Antibody Fv substitutions against an HMA domain-containing protein

The target is an HMA domain-containing protein from Alicyclobacillaceae: MAEMTVKVLGMTCDHCKRAVEQALQALPGVSKAQANVAAGLATIEFTKQLSEEAVKVAIEDAGYDWGGKA

The starting Fv, numbered sequentially along each chain, is: VH: EVQLVQSGAELKKPGESLKISCKASGYNFAYNWMVWVRQMPGEGLEWMGSIYPADSDTRYSLSFEGRVTFSVDKSTTTAYLQWSSLKVSDSAIYYCARFRYGSRPKDNYFPWGQGTLVTVSS VL: DIVMTQSPSSLSASVGDRVTITCRASQSIDEFLNWYQQKPGKAPKVLIYAADQLGSGIPSRFSGSGSGSHFTLTISSLQPEDFATYYCQETFSIAKGTFGQGTKVEIK

The predicted pose of the binder on its target:
Amino acid sequence: MAEMTVKVLGMTCDHCKRAVEQALQALPGVSKAQANVAAGLATIEFTKQLSEEAVKVAIEDAGYDWGGKA
Amino acid sequence: EVQLVQSGAELKKPGESLKISCKASGYNFAYNWMVWVRQMPGEGLEWMGSIYPADSDTRYSLSFEGRVTFSVDKSTTTAYLQWSSLKVSDSAIYYCARFRYGSRPKDNYFPWGQGTLVTVSS
Amino acid sequence: DIVMTQSPSSLSASVGDRVTITCRASQSIDEFLNWYQQKPGKAPKVLIYAADQLGSGIPSRFSGSGSGSHFTLTISSLQPEDFATYYCQETFSIAKGTFGQGTKVEIK
């Protein structure tokens, strides 16, 4: 089990949190995703190689900006 | 500019194989789930399954597992749906669509292919 | 698996009427629900995503509401071009999307 923490810009509410978490959890191999709105971060647990580009696309499809790895 | 263009209508006989295509453009094909949807004549929309092109992770509906195969060619950004042996009951329109999550996606596009009519008759 | 149930199966209404279509999920799906419009011979087109977000280029007379297991699509003032079949779809299941059976709207 591996973990990645990334910056997510523009999260301001609980709806934002759920949208980001759902999009990240839909990525193949992701077992858990948790967004922290106050910190502007998302933590992703995964069981197989997870591309940063896949994470970026998922965050942007949720309507927020990729801020890079934390 | 975002679009899905499907291959043309097919007239086939029972027992024949078939592979139909869905060409994607204007978005990141590799890192977006694509779904296949069946619509039988006069009926509703039915999820057949999904594929994630980057690693070909594939999820089939129970109704279609073992009946169809999904594949992709990332170099041509094309998804494929194929049958090894068609039945008359496979006669339908088949759609590909980009599967989206999120409340405010940047491009705001939810493209569907135009559909491929498959007619299987003896 | 999640079962999506739409009601009504069909309806007839006049131009200018307020039309409401409902969709119920067999379990809570949060806000992960899309609404589509399909006209005869055409591919479906997204109207509403994430329960209440208006699709690109969709007229403001369309709106969605609800969360959990009960959702509504509303057309505030029915227009002749709104003759179509409408589908809800859950997007809660990972990489899967179950459709409701559809609601046919006829204009009188």

Every structure here, and every gain, loss or lack of change, is a computed estimate rather than a measurement.

1. What happens with arginine in place of VH Asn28 and tyrosine in place of VL Asp30? In CDR-H1, Asn28 hydrogen-bonds to the target's Glu53, while Asp30 in CDR-L1 grazes its Arg18. Predicted binding is about the same, so the starting design remains the parent sequence. Arg28 forms a salt bridge with Glu53 and also lies against target Val57, and Tyr30 rests on Arg18. Contacts lost elsewhere may offset these gains.

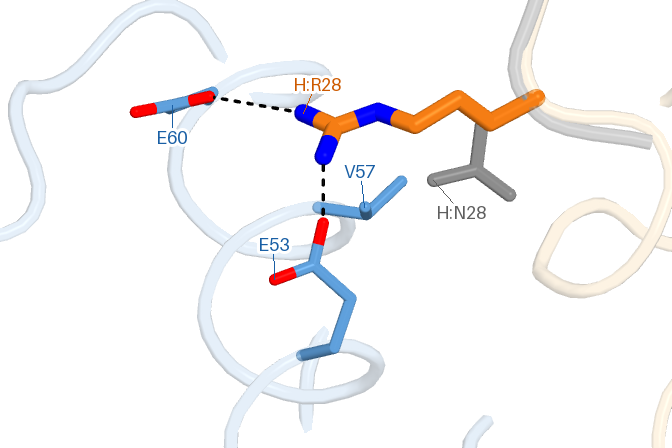
Arginine in place of VH Asn28 near target Glu53, Val57 and Glu60, with the old side chain gray, the new one orange and target residues blue. Only one of the repeated predictions is pictured each time, with dashes for its possible hydrogen bonds; the text goes by what most predictions agree on, which may be fewer bonds.

2. What does tyrosine in place of VH Asn32 do? This CDR-H1 asparagine only brushes Val57 and Asp61 on a target helix. The mutant is a better predicted binder and becomes the parent sequence. Tyr32 packs against Val57, probably because an aromatic ring covers that nonpolar side chain better than a short amide can. An unfavorable approach between VH Asp107 and target Asp61, both negative, also disappears.

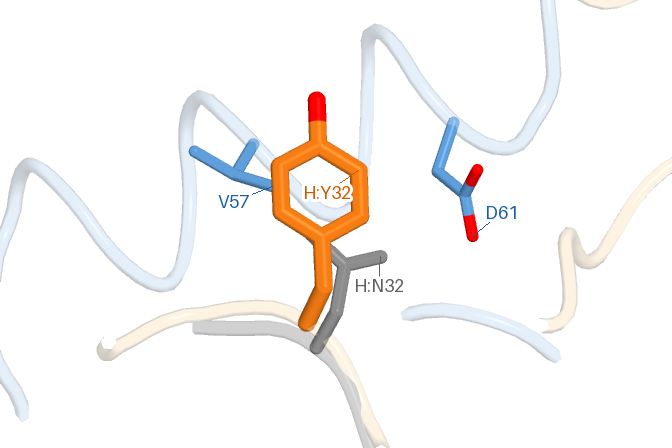
Tyrosine in place of VH Asn32, beside target Val57 and Asp61.

3. How does the Fv fare with aspartate in place of VH Tyr101 and serine in place of VL Glu31? Tyr101, in CDR-H3, lies against target Ala26, and its backbone hydrogen-bonds to target Asp61. Glu31, in CDR-L1, hydrogen-bonds to target His15. The mutant is predicted to bind much more weakly and is dropped. Its position on the target is uncertain, but a carboxylate near alanine and another acid is a plausible liability, and serine may be too short to reach His15.

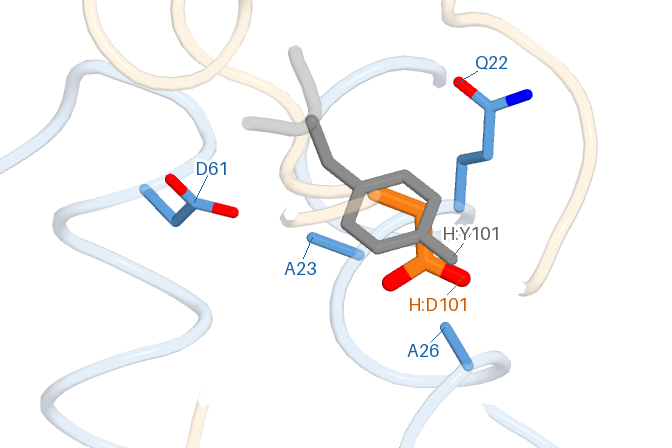
Aspartate in place of VH Tyr101, laid onto the parent's pose near target Gln22, Ala23, Ala26 and Asp61.

4. What follows from methionine in place of VH Tyr52 and serine in place of VL Thr91? The CDR-H2 tyrosine covers Leu27 and Pro28 in a target loop, and Thr91 in CDR-L3 has only slight contact with target Gln22. The modelled interaction gets far weaker, so the parent sequence stays. No reliable pose emerges. Flexible methionine may be a poor substitute for a flat ring against proline, though the serine could also contribute.

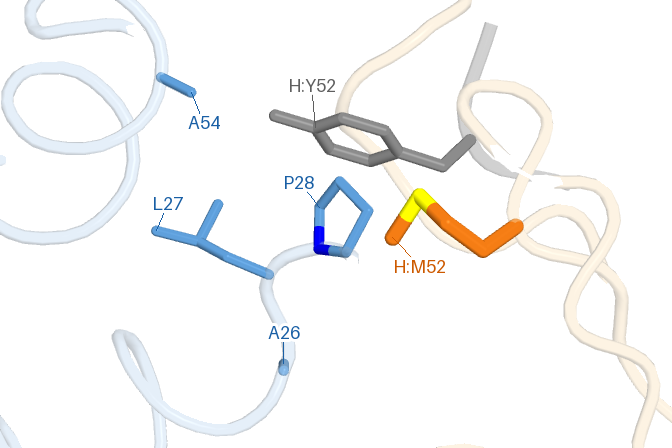
Methionine in place of VH Tyr52, with target Ala26, Leu27, Pro28 and Ala54.

5. What is the effect of serine in place of VH Tyr31 and tyrosine in place of VH Lys106? Tyr31, in CDR-H1, hydrogen-bonds to target Ser51 and spreads over the target's Glu53, Ala54 and Val57. Lys106, in CDR-H3, lies against target Glu60 and pairs with target Asp65. The substitutions are predicted to destabilize the complex greatly and are discarded. The model cannot place this mutant with confidence. Losing a broad ring contact and a charge pair together is a likely cause.

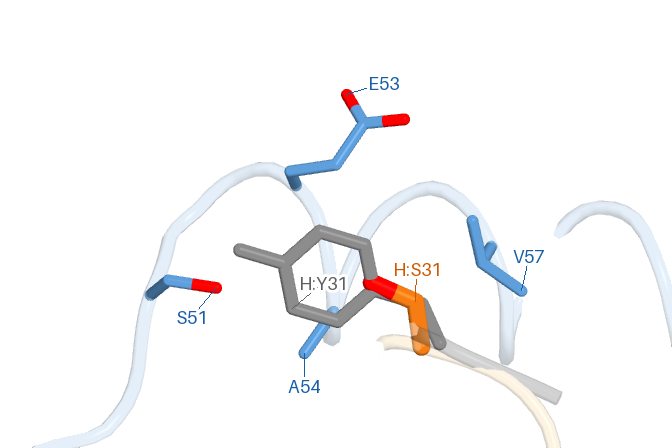
Serine in place of VH Tyr31, facing target Ser51, Glu53, Ala54 and Val57.

6. What about leucine in place of VL Phe32 and tyrosine in place of VL Phe92? Phe32, in CDR-L1, sits on the target's helical Ala19 and Gln22, and the backbone of Phe92, in CDR-L3, hydrogen-bonds to Gln22. This mutant is a poorer predicted binder and is not kept. Tyr92 hydrogen-bonds to target Arg18 and leans on Gln22, but Leu32 makes no lasting contact. The new bond apparently cannot make up for the missing ring.

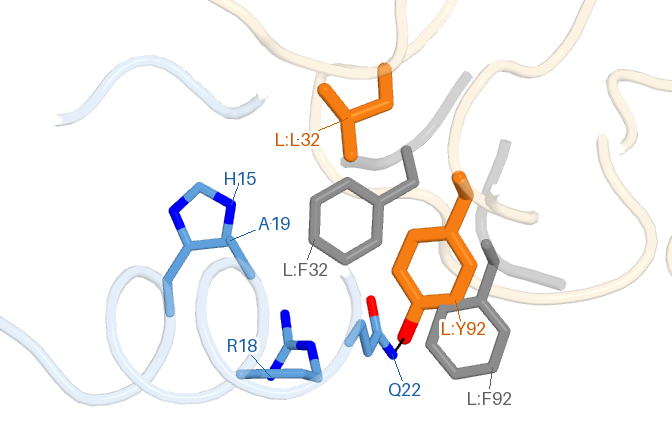
Leucine in place of VL Phe32 and tyrosine in place of VL Phe92, near target His15, Arg18, Ala19 and Gln22.

7. What comes of arginine in place of VH Tyr31 and tyrosine in place of VH Trp33? Tyr31 covers the target patch from Ser51 to Val57. Its CDR-H1 neighbor Trp33 hydrogen-bonds to the backbone of target Ala26 and rests on target Pro28. Predicted binding is much weaker, and the parent sequence stands. With no dependable pose, the cause is open: arginine may suit the partly nonpolar patch poorly, and tyrosine may not reproduce tryptophan's hydrogen-bond geometry.

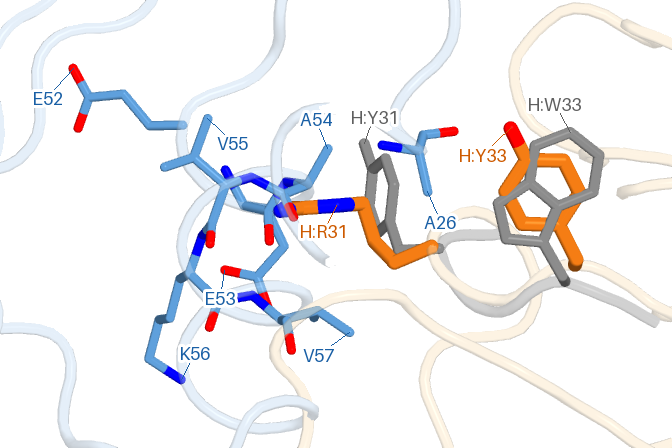
Arginine in place of VH Tyr31 and tyrosine in place of VH Trp33, laid onto the parent's pose near target Ala26, Glu53, Ala54 and Val57.

8. What happens with asparagine in place of both VH Arg100 and VH Gly102? In CDR-H3, Arg100 forms a salt bridge with target Asp61, and Gly102 skims the target's Ala19, Asp61 and Ala62. The modelled interaction is essentially unchanged, and the mutant is not adopted. Asn100 hydrogen-bonds to Asp61, while Asn102 remains as marginal as glycine. The salt bridge therefore seems dispensable.

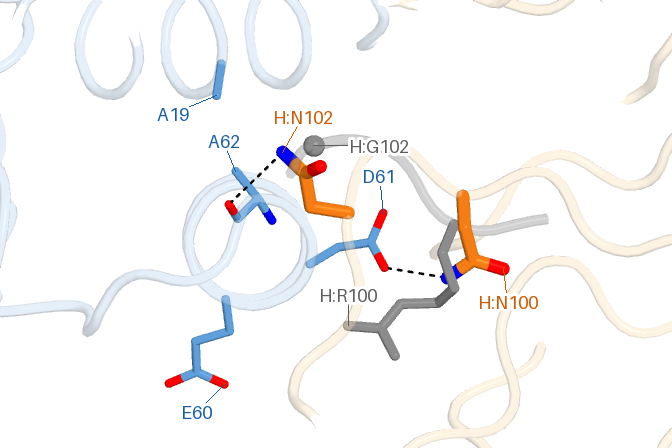
Asparagine in place of VH Arg100 and VH Gly102, near target Ala19, Glu60, Asp61 and Ala62.

9. How does arginine in place of VH Asn28 combine with asparagine in place of VH Arg100? Asn28 hydrogen-bonds to target Glu53, and Arg100 pairs with target Asp61. The mutant is predicted to bind more tightly and becomes the parent sequence. Arg28 makes a salt bridge with Glu53 and packs against it and target Val57. Asn100 hardly meets Asp61, but VH Phe99 now reaches target Ala26, and VH Tyr101 reaches target Leu27 and Ala58. CDR-H3 may settle more closely without its long arginine. Neither substitution earns the credit alone, and each appeared earlier in a neutral pair.

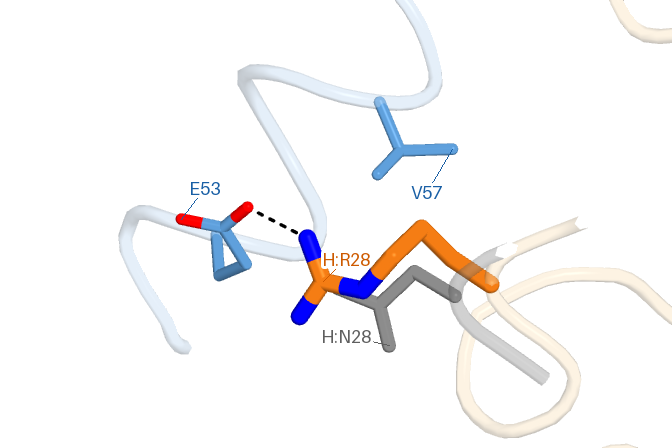
Arginine in place of VH Asn28, beside target Glu53 and Val57.

10. What do arginine in place of VH Tyr31 and isoleucine in place of VH Gly102 do? Tyr31 lies across the target's Glu53, Ala54 and Val57, whereas Gly102 just grazes its Asp61 and Ala62. The result is a far poorer predicted binder, with no trustworthy pose, and it is set aside. Every mutant lacking Tyr31 has fared this way, which suggests that the ring matters, although each carries a second substitution. Branched isoleucine might also strain CDR-H3.

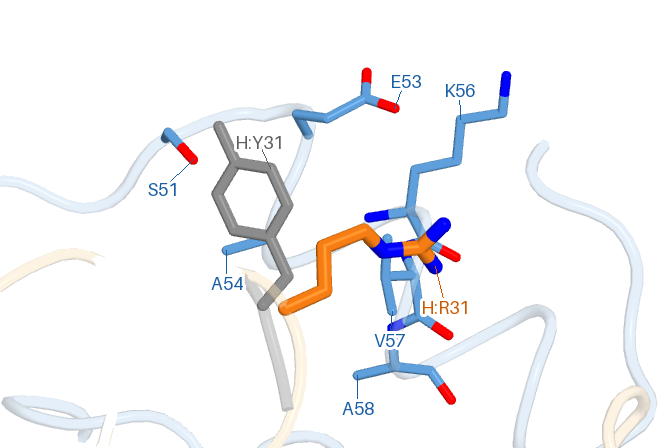
Arginine in place of VH Tyr31, laid onto the parent's pose near target Ser51, Glu53, Ala54 and Val57.

11. What results from tyrosine in place of VH Asp57 and aspartate in place of VH Tyr101? Asp57, in CDR-H2, touches target Pro28 and pairs with target Lys48. Tyr101 now contacts the target's Ala23, Ala26, Leu27, Ala58 and Asp61. The modelled interaction weakens sharply, and neither substitution is retained. The pose is unresolved, but removing a salt bridge while putting a charge into a largely nonpolar site would plausibly be costly.

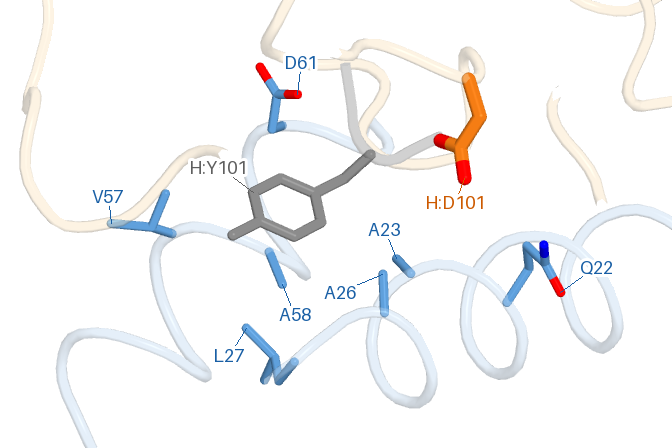
Aspartate in place of VH Tyr101, laid onto the parent's pose among target Ala23, Ala26, Leu27, Ala58 and Asp61.

12. What about tyrosine in place of VH Phe99 and threonine in place of VH Ser103? In CDR-H3, Phe99 rests on target Ala26 and Ser103 brushes target Ala19. Predicted binding hardly moves, so the parent sequence is unchanged. Tyr99 keeps the Ala26 contact, and Thr103 only skims the target's His15, Ala19 and Ala62. The added hydroxyl and methyl groups seem to find little to engage.

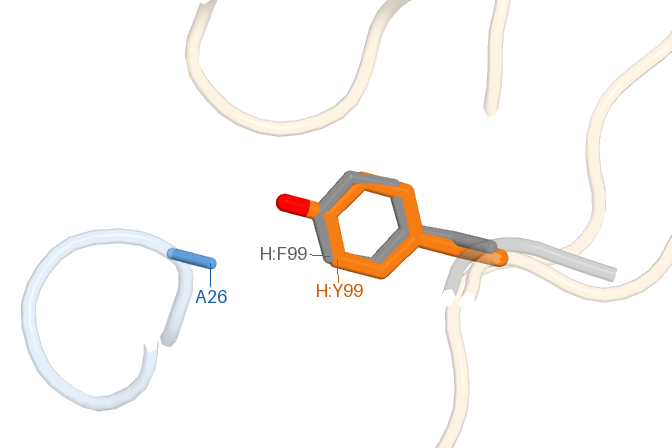
Tyrosine in place of VH Phe99, next to target Ala26.

13. What is the effect of phenylalanine in place of VH Tyr101? The tyrosine lies among the target's Ala23, Ala26, Leu27 and Ala58, with its backbone hydrogen-bonded to target Asp61. The mutant is predicted to bind more weakly and is dropped. Phe101 keeps most of the packing but loses Leu27 and the backbone bond, and VH Phe99 leaves Ala26. Since only a hydroxyl is removed, that group probably helps seat the ring and its loop.

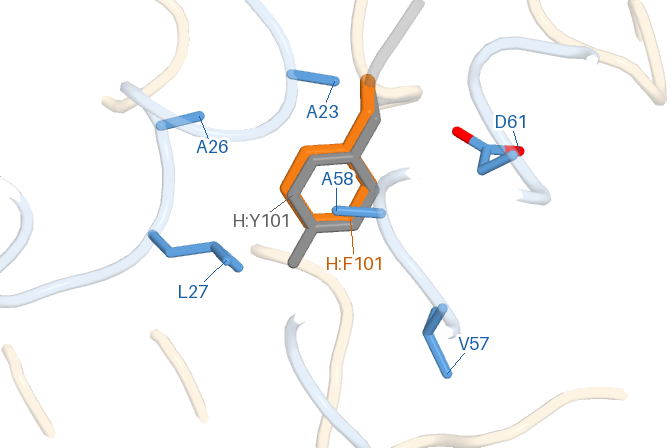
Phenylalanine in place of VH Tyr101, among target Ala23, Ala26, Leu27, Ala58 and Asp61.

14. What happens with glutamate in place of VH Asp55? This CDR-H2 aspartate forms a salt bridge with Lys48 in a target loop. The substitution is predicted to destabilize the complex and is not carried forward. Glu55 lies against target Pro28 and no longer pairs with Lys48. The charge is the same, so the extra methylene probably puts the carboxylate out of position.

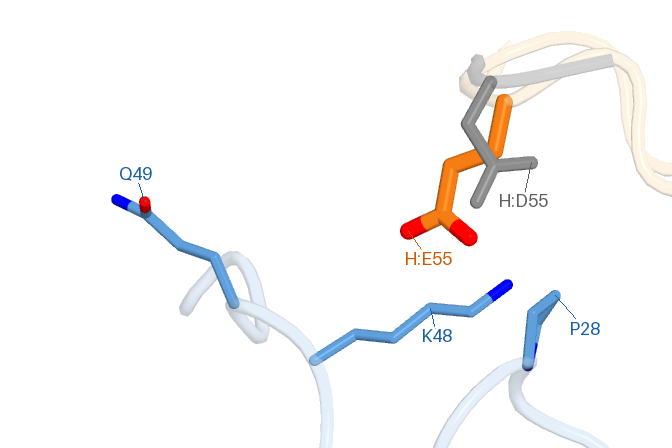
Glutamate in place of VH Asp55, near target Pro28, Lys48 and Gln49.

15. How does the Fv respond to histidine in place of VH Tyr32 and leucine in place of VL Ile94? Tyr32 packs against target Val57 and Asp61 and hydrogen-bonds to the latter. Ile94, in CDR-L3, sits on target Gln25 and Ala26. The mutant is a comparable predicted binder, and the parent sequence stays. Leu94 preserves isoleucine's contacts, but His32 only grazes Val57 and Asp61. The contacts do not explain why that loss costs so little.

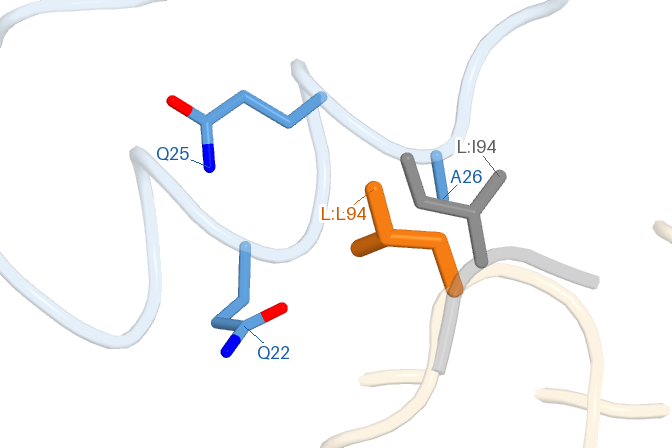
Leucine in place of VL Ile94, beside target Gln22, Gln25 and Ala26.

16. What follows from tyrosine in place of VH Gly102 and tryptophan in place of VL Ile94? Gly102 makes glancing contact with target Asp61 and Ala62, while Ile94 rests on target Gln25 and Ala26. The modelled interaction gets weaker, and the mutant is discarded. Tyr102 packs against Ala62, and Trp94 adds target Gln22 to isoleucine's partners. These added contacts do not account for the decline, though one or both rings may be too bulky for their loops.

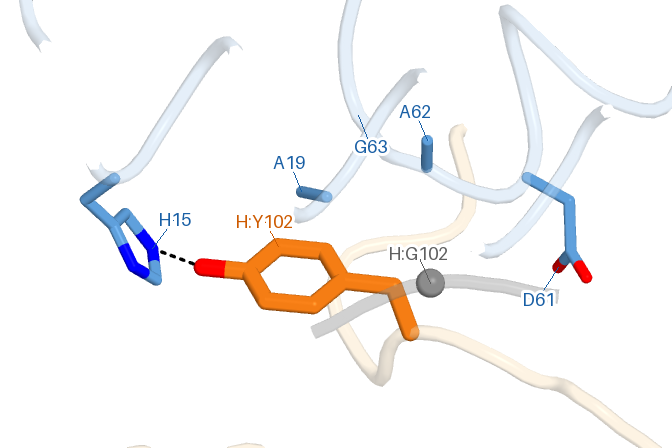
Tyrosine in place of VH Gly102, near target His15, Ala19, Asp61 and Ala62.

17. What does histidine in place of VH Asn100 do? The asparagine scarcely reaches target Asp61. The mutant is a poorer predicted binder, so asparagine stays. His100 packs against Asp61 and hydrogen-bonds to it, but the salt bridge between VL Glu31 and target Arg18 is lost. The local gain may come at the price of a shifted interface. As with arginine here, closer contact with Asp61 brings no evident advantage.

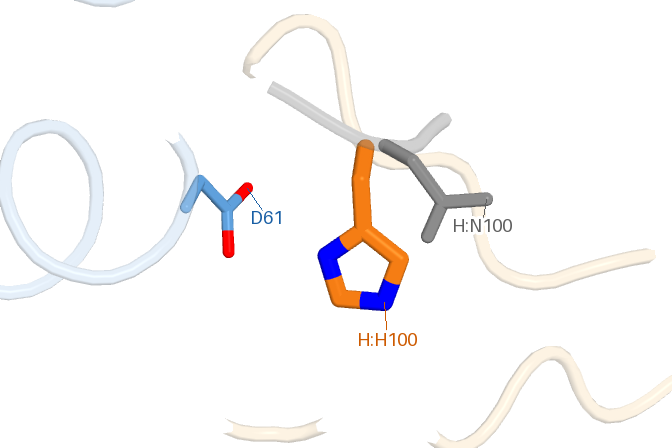
Histidine in place of VH Asn100, beside target Asp61.

18. What comes of glutamate in place of VH Asp107 and proline in place of VL Ala95? Neither Asp107 in CDR-H3 nor Ala95 in CDR-L3 holds a persistent contact with the target. The pair is predicted to stabilize the complex and is kept. The new residues make no lasting contact either, so the contacts leave the gain unexplained. Proline may stiffen CDR-L3 in a useful shape, but the two substitutions are not tested separately.

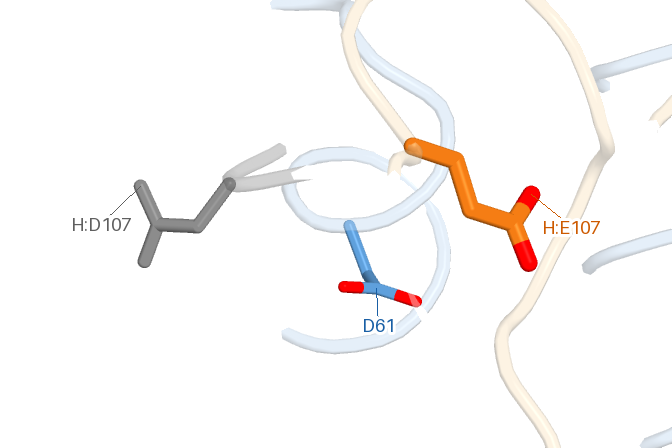
Glutamate in place of VH Asp107 near target Asp61, with the old binder laid onto the new pose.

This last mutant is the best overall and a far better predicted binder than the starting design, with a confidently modelled interface. It carries VH Arg28, Tyr32, Asn100 and Glu107, and VL Pro95: VH: EVQLVQSGAELKKPGESLKISCKASGYRFAYYWMVWVRQMPGEGLEWMGSIYPADSDTRYSLSFEGRVTFSVDKSTTTAYLQWSSLKVSDSAIYYCARFNYGSRPKENYFPWGQGTLVTVSS VL: DIVMTQSPSSLSASVGDRVTITCRASQSIDEFLNWYQQKPGKAPKVLIYAADQLGSGIPSRFSGSGSGSHFTLTISSLQPEDFATYYCQETFSIPKGTFGQGTKVEIK

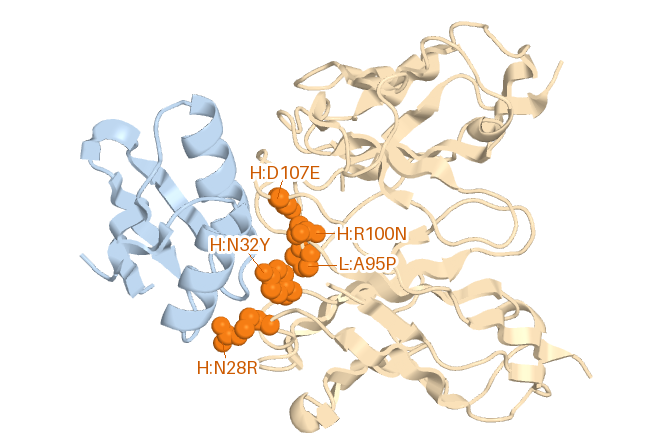
The final complex, with the target pale blue, the Fv pale orange and the side chains that differ from the start as orange spheres.

What does this target want from a binder? The predictions favor aromatic rings over its nonpolar patches: VH Tyr31 and Tyr32 on the target helix bearing Val57, VH Trp33 and Tyr52 around target Pro28, and VL Phe32 on target Ala19 and Gln22. VH Tyr101, among the target's Ala23, Ala26, Leu27 and Ala58, does best with its hydroxyl intact. Much of the other evidence comes from paired substitutions, and histidine is tolerated at VH 32 in one such pair.

Around those rings, the models favor well-placed opposite charges: VH Arg28 for target Glu53, VH Asp55 and Asp57 for target Lys48, and VL Glu31 for target Arg18. They also favor asparagine at VH 100, an aliphatic side chain at VL 94, and VH Glu107 together with VL Pro95.

The predictions argue against replacing VH Tyr31, putting an acid at VH 101, lengthening VH Asp55, or adding large rings at VH 102 and VL 94 together. Extra contacts alone do not ensure a better predicted binder.